Client: A tyrosine accompanied by two phenylalanines marks the site on my target, a serine/threonine specific protein phosphatases domain-containing protein from Trypanosomatidae.

The target sequence: MPVCCVISEKIICMHGGLSPDLMNMSSVNELQRPCDVPDRGVMCDLLWADPETEVQGFLESDRGVSYLFGEDIVNDFLDMVDMDLIVRAHQVVERGYSFFANRQLVTVFSAPNYCGEFDNDAAVMTIDDKLQCSFLIIPAYR

The starting minibinder: QYNMTITFKGDKEVVVEILGATITVDKNGNVTSTDPDAVTVKREPPTEPRNYFEVDHELEGDNVIVTVILPSGDVVVLIIDLDKLRRRQ

The two are predicted to dock like this:
Amino acid sequence: MPVCCVISEKIICMHGGLSPDLMNMSSVNELQRPCDVPDRGVMCDLLWADPETEVQGFLESDRGVSYLFGEDIVNDFLDMVDMDLIVRAHQVVERGYSFFANRQLVTVFSAPNYCGEFDNDAAVMTIDDKLQCSFLIIPAYR
Amino acid sequence: QYNMTITFKGDKEVVVEILGATITVDKNGNVTSTDPDAVTVKREPPTEPRNYFEVDHELEGDNVIVTVILPSGDVVVLIIDLDKLRRRQ
């Protein structure tokens, strides 16, 4: 299974978030080459990292693994790889989707009332051939 | 118990589709709706300008409240009466 996916060379999808080890890449193609990188740090971060509004750079995550990353990291990464948007999941968000870093990253969570412990809505994101993004809202039961 | 889709068309407009209705808010704050009687439009004090739309939504009773912040920072609030939309089915 791929840990990330690229849509129309402008949108990159991952489960978690960005890694310090990604910030020295010249191309996203380095992630998609199957046997080139035996680096558990990058794979861990692509699964576990979270965006955080009051962070600059990378900080240790409260999850006990991986990092929190700030808006500066999102902006720098997208500029480096010439992309427009990061799509990720991993965090429960109350309205099913939540933008970060001036719409350069979006969290999409597709399970409403997660674990019976949250009153969150869920969202399903669709992207058309003009890269316009739509969110179908699946409201929580209350 | 309602279908709602929020579509971001760059910095041009946001389209809300809900229970067969289509509501569009453009970057200048113009609102159009296929079901104007079911939608009340309010305008709130503006926020700082930005280069994109922000949208939030909340269910309040039988109303869905959609808050649209325009790239200009202007704030448009859509109060969507679900009972009126359902009755027209």

Consultant: None of these binders has been made or tested; structures and binding effects alike are predictions. The binder has 89 residues, so every higher number belongs to the target. Its first strand pairs with the target backbone at Cys133, Phe135 and Ile137. Each candidate is compared with the baseline, the best design so far.

Client: Thr7 hydrogen-bonds to Ser134, and Phe53 grazes Arg103. Which way does T7S+F53L shift affinity?

Consultant: Likely neither way. Serine retains a hydroxyl and the hydrogen bond, while leucine still grazes Arg103.

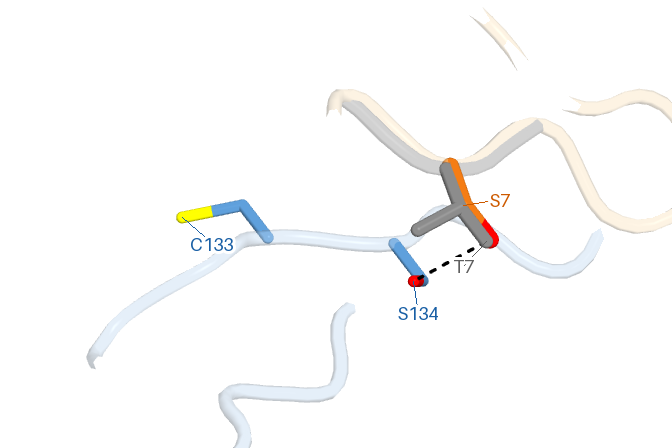
T7S is shown by Cys133 and Ser134, with the old side chain gray, the new orange and target residues blue. Here and below, any dashes link polar atoms that lie close in one sampled model; the description keeps to bonds found in a majority of the models.

Client: Tyr2 rests on Pro139, and Phe8 nestles among Tyr97, Phe99, Arg103 and Phe135. Will Y2N+F8E bind worse?

Consultant: Yes, worse, by prediction. Glu8 forms a salt bridge with Arg103, but the aromatic packing disappears, and Asn2 only brushes Pro139. The charge pair probably cannot repay the lost packing, though neither mutation is isolated.

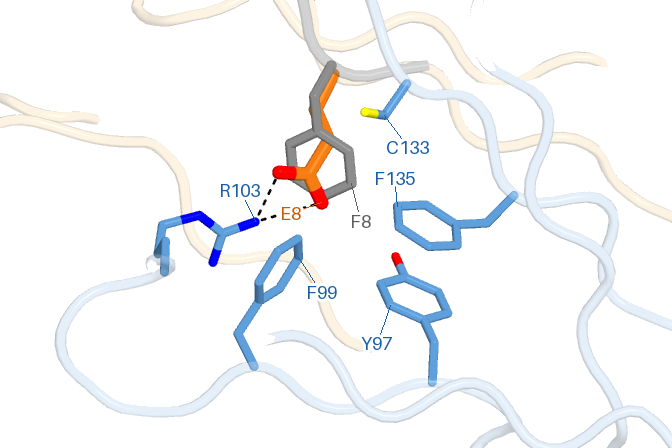
F8E appears among Tyr97, Phe99, Arg103 and Phe135.

Client: Loop residue Asn3 has no steady partner. Would N3H make the complex more or less stable?

Consultant: About equally stable, as modelled. Histidine merely skims Leu136, apparently adding little.

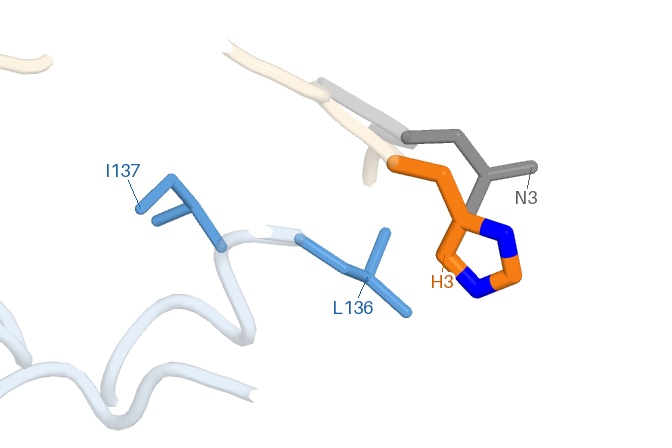
N3H sits by Leu136 and Ile137.

Client: After Y2L replaces the ring lying on Pro139, how well does the binder bind?

Consultant: Probably about as well as before. Leucine only brushes Ile137 and Pro139, suggesting that this ring is dispensable.

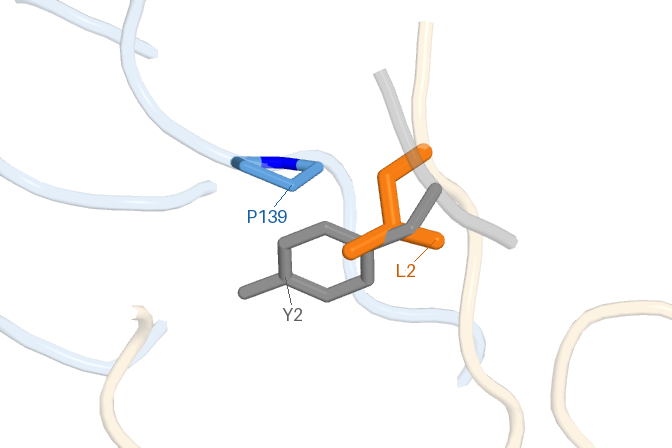
Y2L appears beside Pro139.

Client: Lys9 leans on Gln132, and Phe53 skims Arg103. Where does K9R+F53Y take affinity?

Consultant: It likely stays unchanged. Arginine, also long and positive, keeps the Gln132 contact. Tyr53's backbone hydrogen-bonds to Arg103, while Ile6 loses its packing against Ile137, perhaps an even trade.

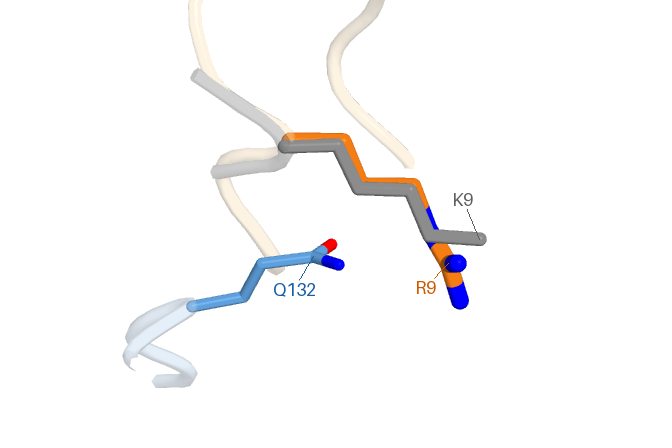
K9R is drawn with Gln132.

Client: In the first strand, Met4 lies against Ile137, and Thr5 lightly meets Ser134, Phe135 and Leu136. Is M4L+T5I going to bind worse?

Consultant: No, about equally, the predictions say. Leucine preserves methionine's hydrophobic contact. Ile5 gains packing against Leu136, possibly offset by Ile6 letting go of Ile137.

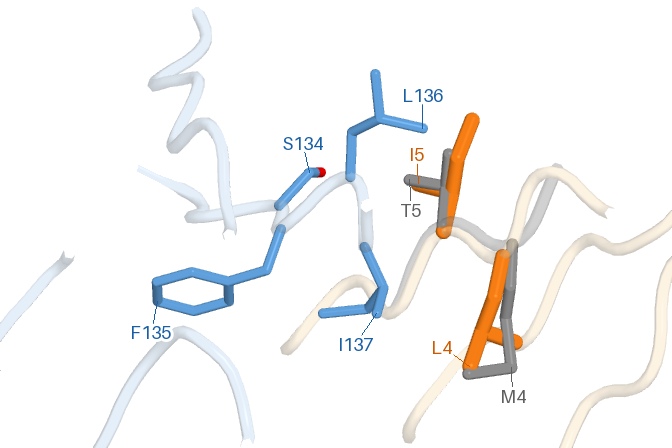
M4L+T5I appears alongside Ser134 through Ile137.

Client: If F8Q replaced the ring amid Tyr97, Phe99 and Phe135, would the complex be more or less stable?

Consultant: Less stable, by prediction, and no reliable bound arrangement emerges. A flexible, polar amide presumably suits those aromatic neighbors poorly.

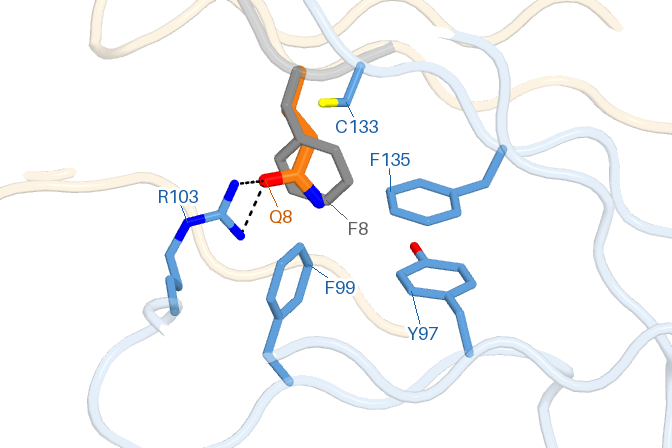
F8Q is shown with Tyr97, Phe99, Arg103 and Phe135.

Client: His57, in the sixth strand, contacts Arg95 and Ile137 and hydrogen-bonds to Asp121; Ile69 has no lasting target contact. How is binding after H57Q+I69T?

Consultant: Probably much as before. Glutamine loses the Asp121 bond but hydrogen-bonds to Arg95's backbone and still reaches Ile137, so it seems an adequate substitute.

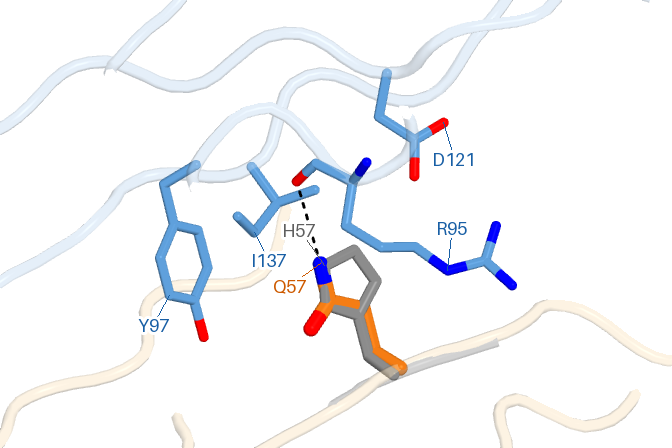
H57Q appears with Arg95, Asp121 and Ile137.

Client: Predict how affinity shifts with F8M, at the position facing the target's aromatic cluster.

Consultant: Downward; it likely drops, and the binder cannot be placed with confidence. Methionine is hydrophobic, so greasiness alone seems insufficient without a flat ring.

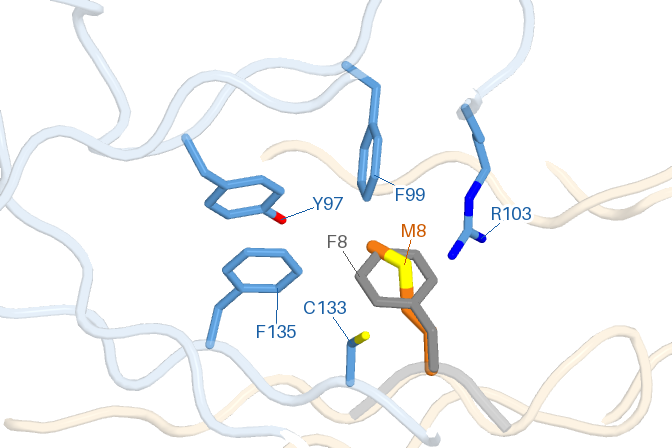
F8M is drawn with Tyr97, Phe99, Arg103 and Phe135.

Client: And will F8Y, facing that same cluster, bind worse?

Consultant: No, it is predicted to bind better, and becomes the baseline. Tyr8 keeps all of phenylalanine's partners and adds a hydrogen bond to Tyr97. The ring probably preserves the fit while the hydroxyl supplies the gain.

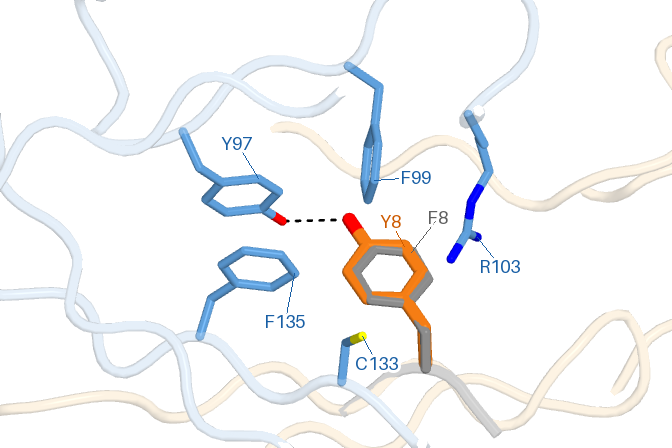
F8Y appears among Tyr97, Phe99, Arg103 and Phe135.

Client: Asn3 now skims Leu136 through Pro139, while second-strand Val16 has no steady target contact. What would N3H+V16I do to the complex's stability?

Consultant: It should stay about the same. His3 just brushes Leu136 and Ile16 finds no target partner, so neither seems to add much.

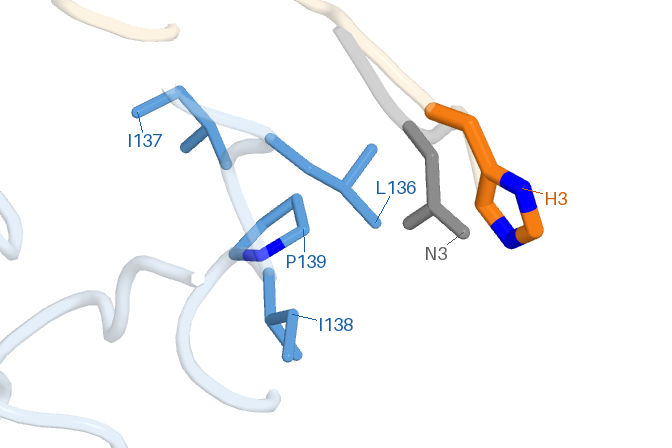
N3H is shown along Leu136 through Pro139.

Client: His57 now lies against Arg95, Asp121 and Ile137. How well does the binder bind after H57V?

Consultant: Probably less well. Only its backbone hydrogen bond to Arg95 survives. Short, nonpolar valine apparently lacks the reach and side-chain hydrogen bonding that histidine and glutamine share.

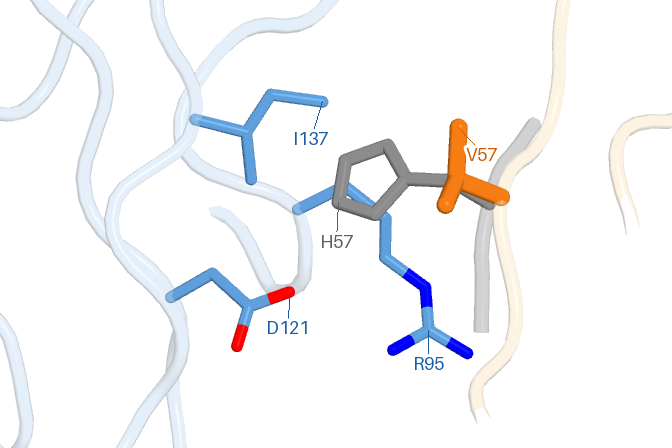
H57V is drawn with Arg95, Asp121 and Ile137.

Client: Met4 rests against Ile137; Arg43, in the fifth strand, has no regular target partner. In which direction does M4Y+R43K move affinity?

Consultant: Upward; predicted affinity rises greatly, and both mutations join the baseline. Tyr4 spans Ile137 and Pro139, Asn3 settles against Ile138, and Leu59 meets Pro139 as Tyr2 loosens from it. The broad ring plausibly organizes this patch, since Lys43 makes no steady contact, but the pair's effects are not separated.

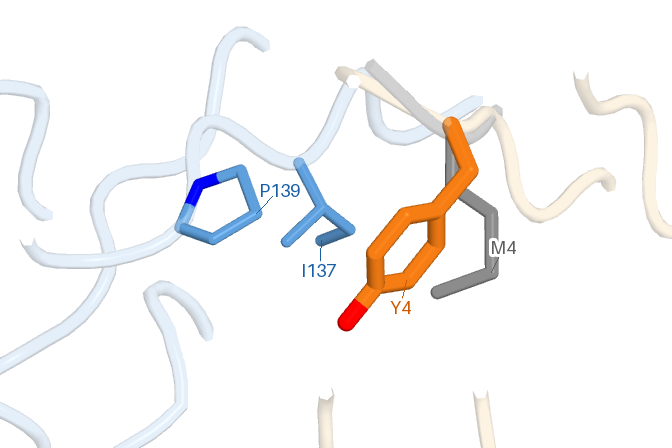
M4Y appears beside Ile137 and Pro139.

Client: With Asn3 against Ile138 and loop residue Gly10 grazing Arg103, will N3S+G10P bind worse?

Consultant: Yes, it is expected to. Ser3 shifts to Leu136, Pro10 skims Gln132, Leu59 leaves Pro139, and Gln1 loses a hydrogen bond to Ala140's backbone. Either serine's smaller size or proline's rigidity could be responsible.

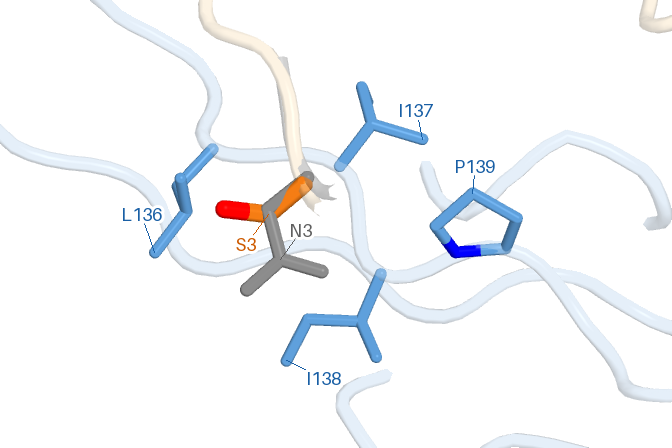
N3S is shown along Leu136 through Pro139.

Client: Sixth-strand Leu59 touches Pro139. With L59F, would the complex be more or less stable?

Consultant: Far less stable, as computed. Phe59 still meets Pro139, but Tyr4 no longer does, and Gln1 and His57 lose hydrogen bonds to the target backbone. The bulkier ring may crowd Tyr4 aside. A salt bridge gained between Asp56 and Arg95 apparently cannot compensate.

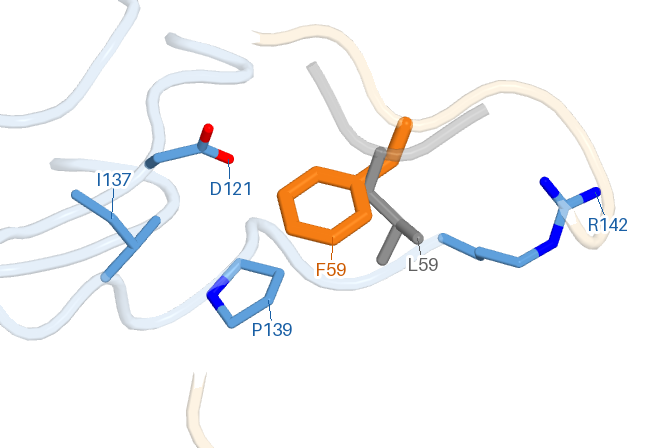
L59F appears with Asp121, Ile137, Pro139 and Arg142.

Client: Tyr2 grazes Pro139, while Tyr4 covers it and Ile137. How well does Y2R+Y4K bind?

Consultant: Probably far less well, with no trustworthy placement to inspect. Positive charges likely suit this nonpolar patch badly, though the blame cannot be divided.

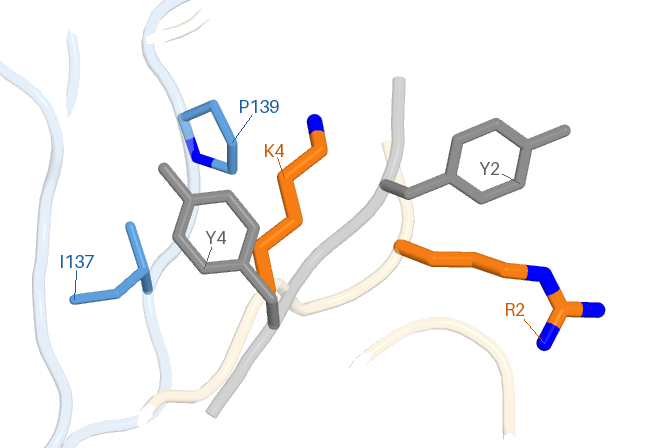
Y2R+Y4K is overlaid on the earlier design's pose, by Ile137 and Pro139.

Client: Y4R+F53L changes that same Tyr4 and the ring skimming Arg103. Which way does affinity go?

Consultant: It likely drops steeply, again without a dependable bound structure. F53L appears tolerated alongside T7S, so suspicion falls on the charged Arg4.

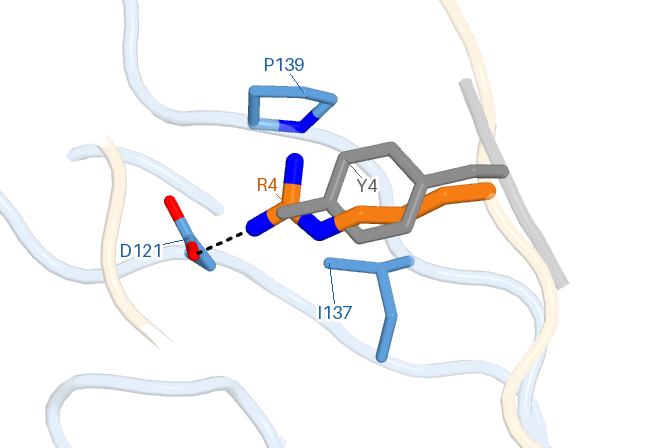
Y4R is drawn with Asp121, Ile137 and Pro139.

Client: Will Y4Q alone, replacing the ring over Ile137 and Pro139, bind worse?

Consultant: Yes, far worse, by prediction. Gln4 keeps the backbone bond and packing with Ile137 but misses Pro139. Asn3 and Leu59 lose their packing, and Gln1 its Ala140 bond. Glutamine is neutral, so losing the ring seems costly even without added charge.

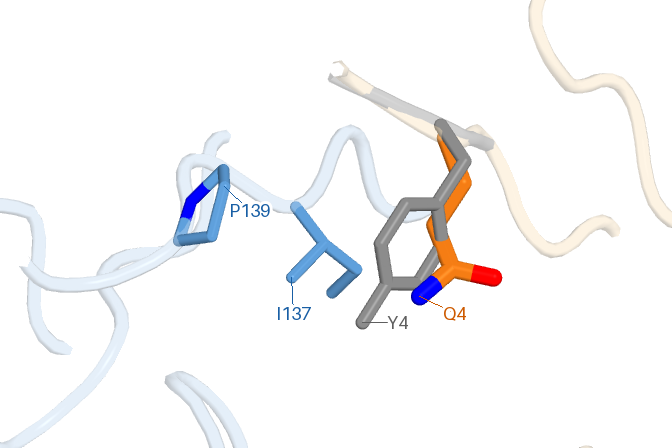
Y4Q appears beside Ile137 and Pro139.

Client: Which design comes out best overall?

Consultant: The one carrying M4Y+F8Y+R43K, predicted to bind far better than the start, with a confidently modelled interface.

Its sequence: QYNYTITYKGDKEVVVEILGATITVDKNGNVTSTDPDAVTVKKEPPTEPRNYFEVDHELEGDNVIVTVILPSGDVVVLIIDLDKLRRRQ

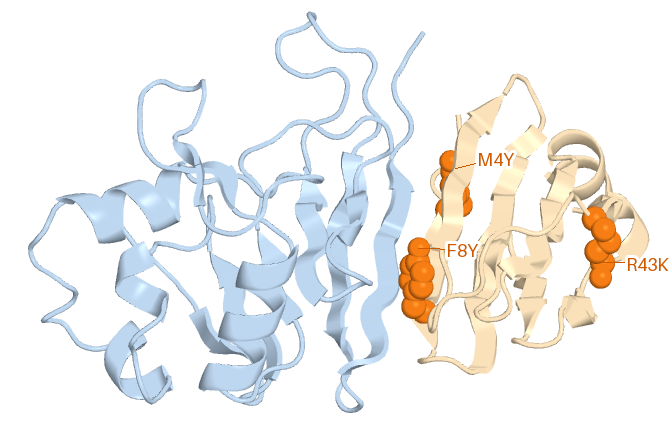
The whole final complex shows the target pale blue, the binder pale orange and side chains that differ from the start as orange spheres.

Client: What does this target want from a binder?

Consultant: The predictions favor a strand paired with Cys133, Phe135 and Ile137 that carries two tyrosines. Tyr8 sits among Tyr97, Phe99, Arg103 and Phe135 and hydrogen-bonds to Tyr97, while Tyr4 covers Ile137 and Pro139. Position 57 suits a polar side chain with reach, such as histidine or glutamine, and position 59 prefers leucine to phenylalanine. Positions 2, 5, 7, 9 and 53 appear more forgiving.

They argue against flexible or charged replacements for either tyrosine, valine at 57, and N3S combined with G10P. Nor do they favor giving up ring packing for a salt bridge.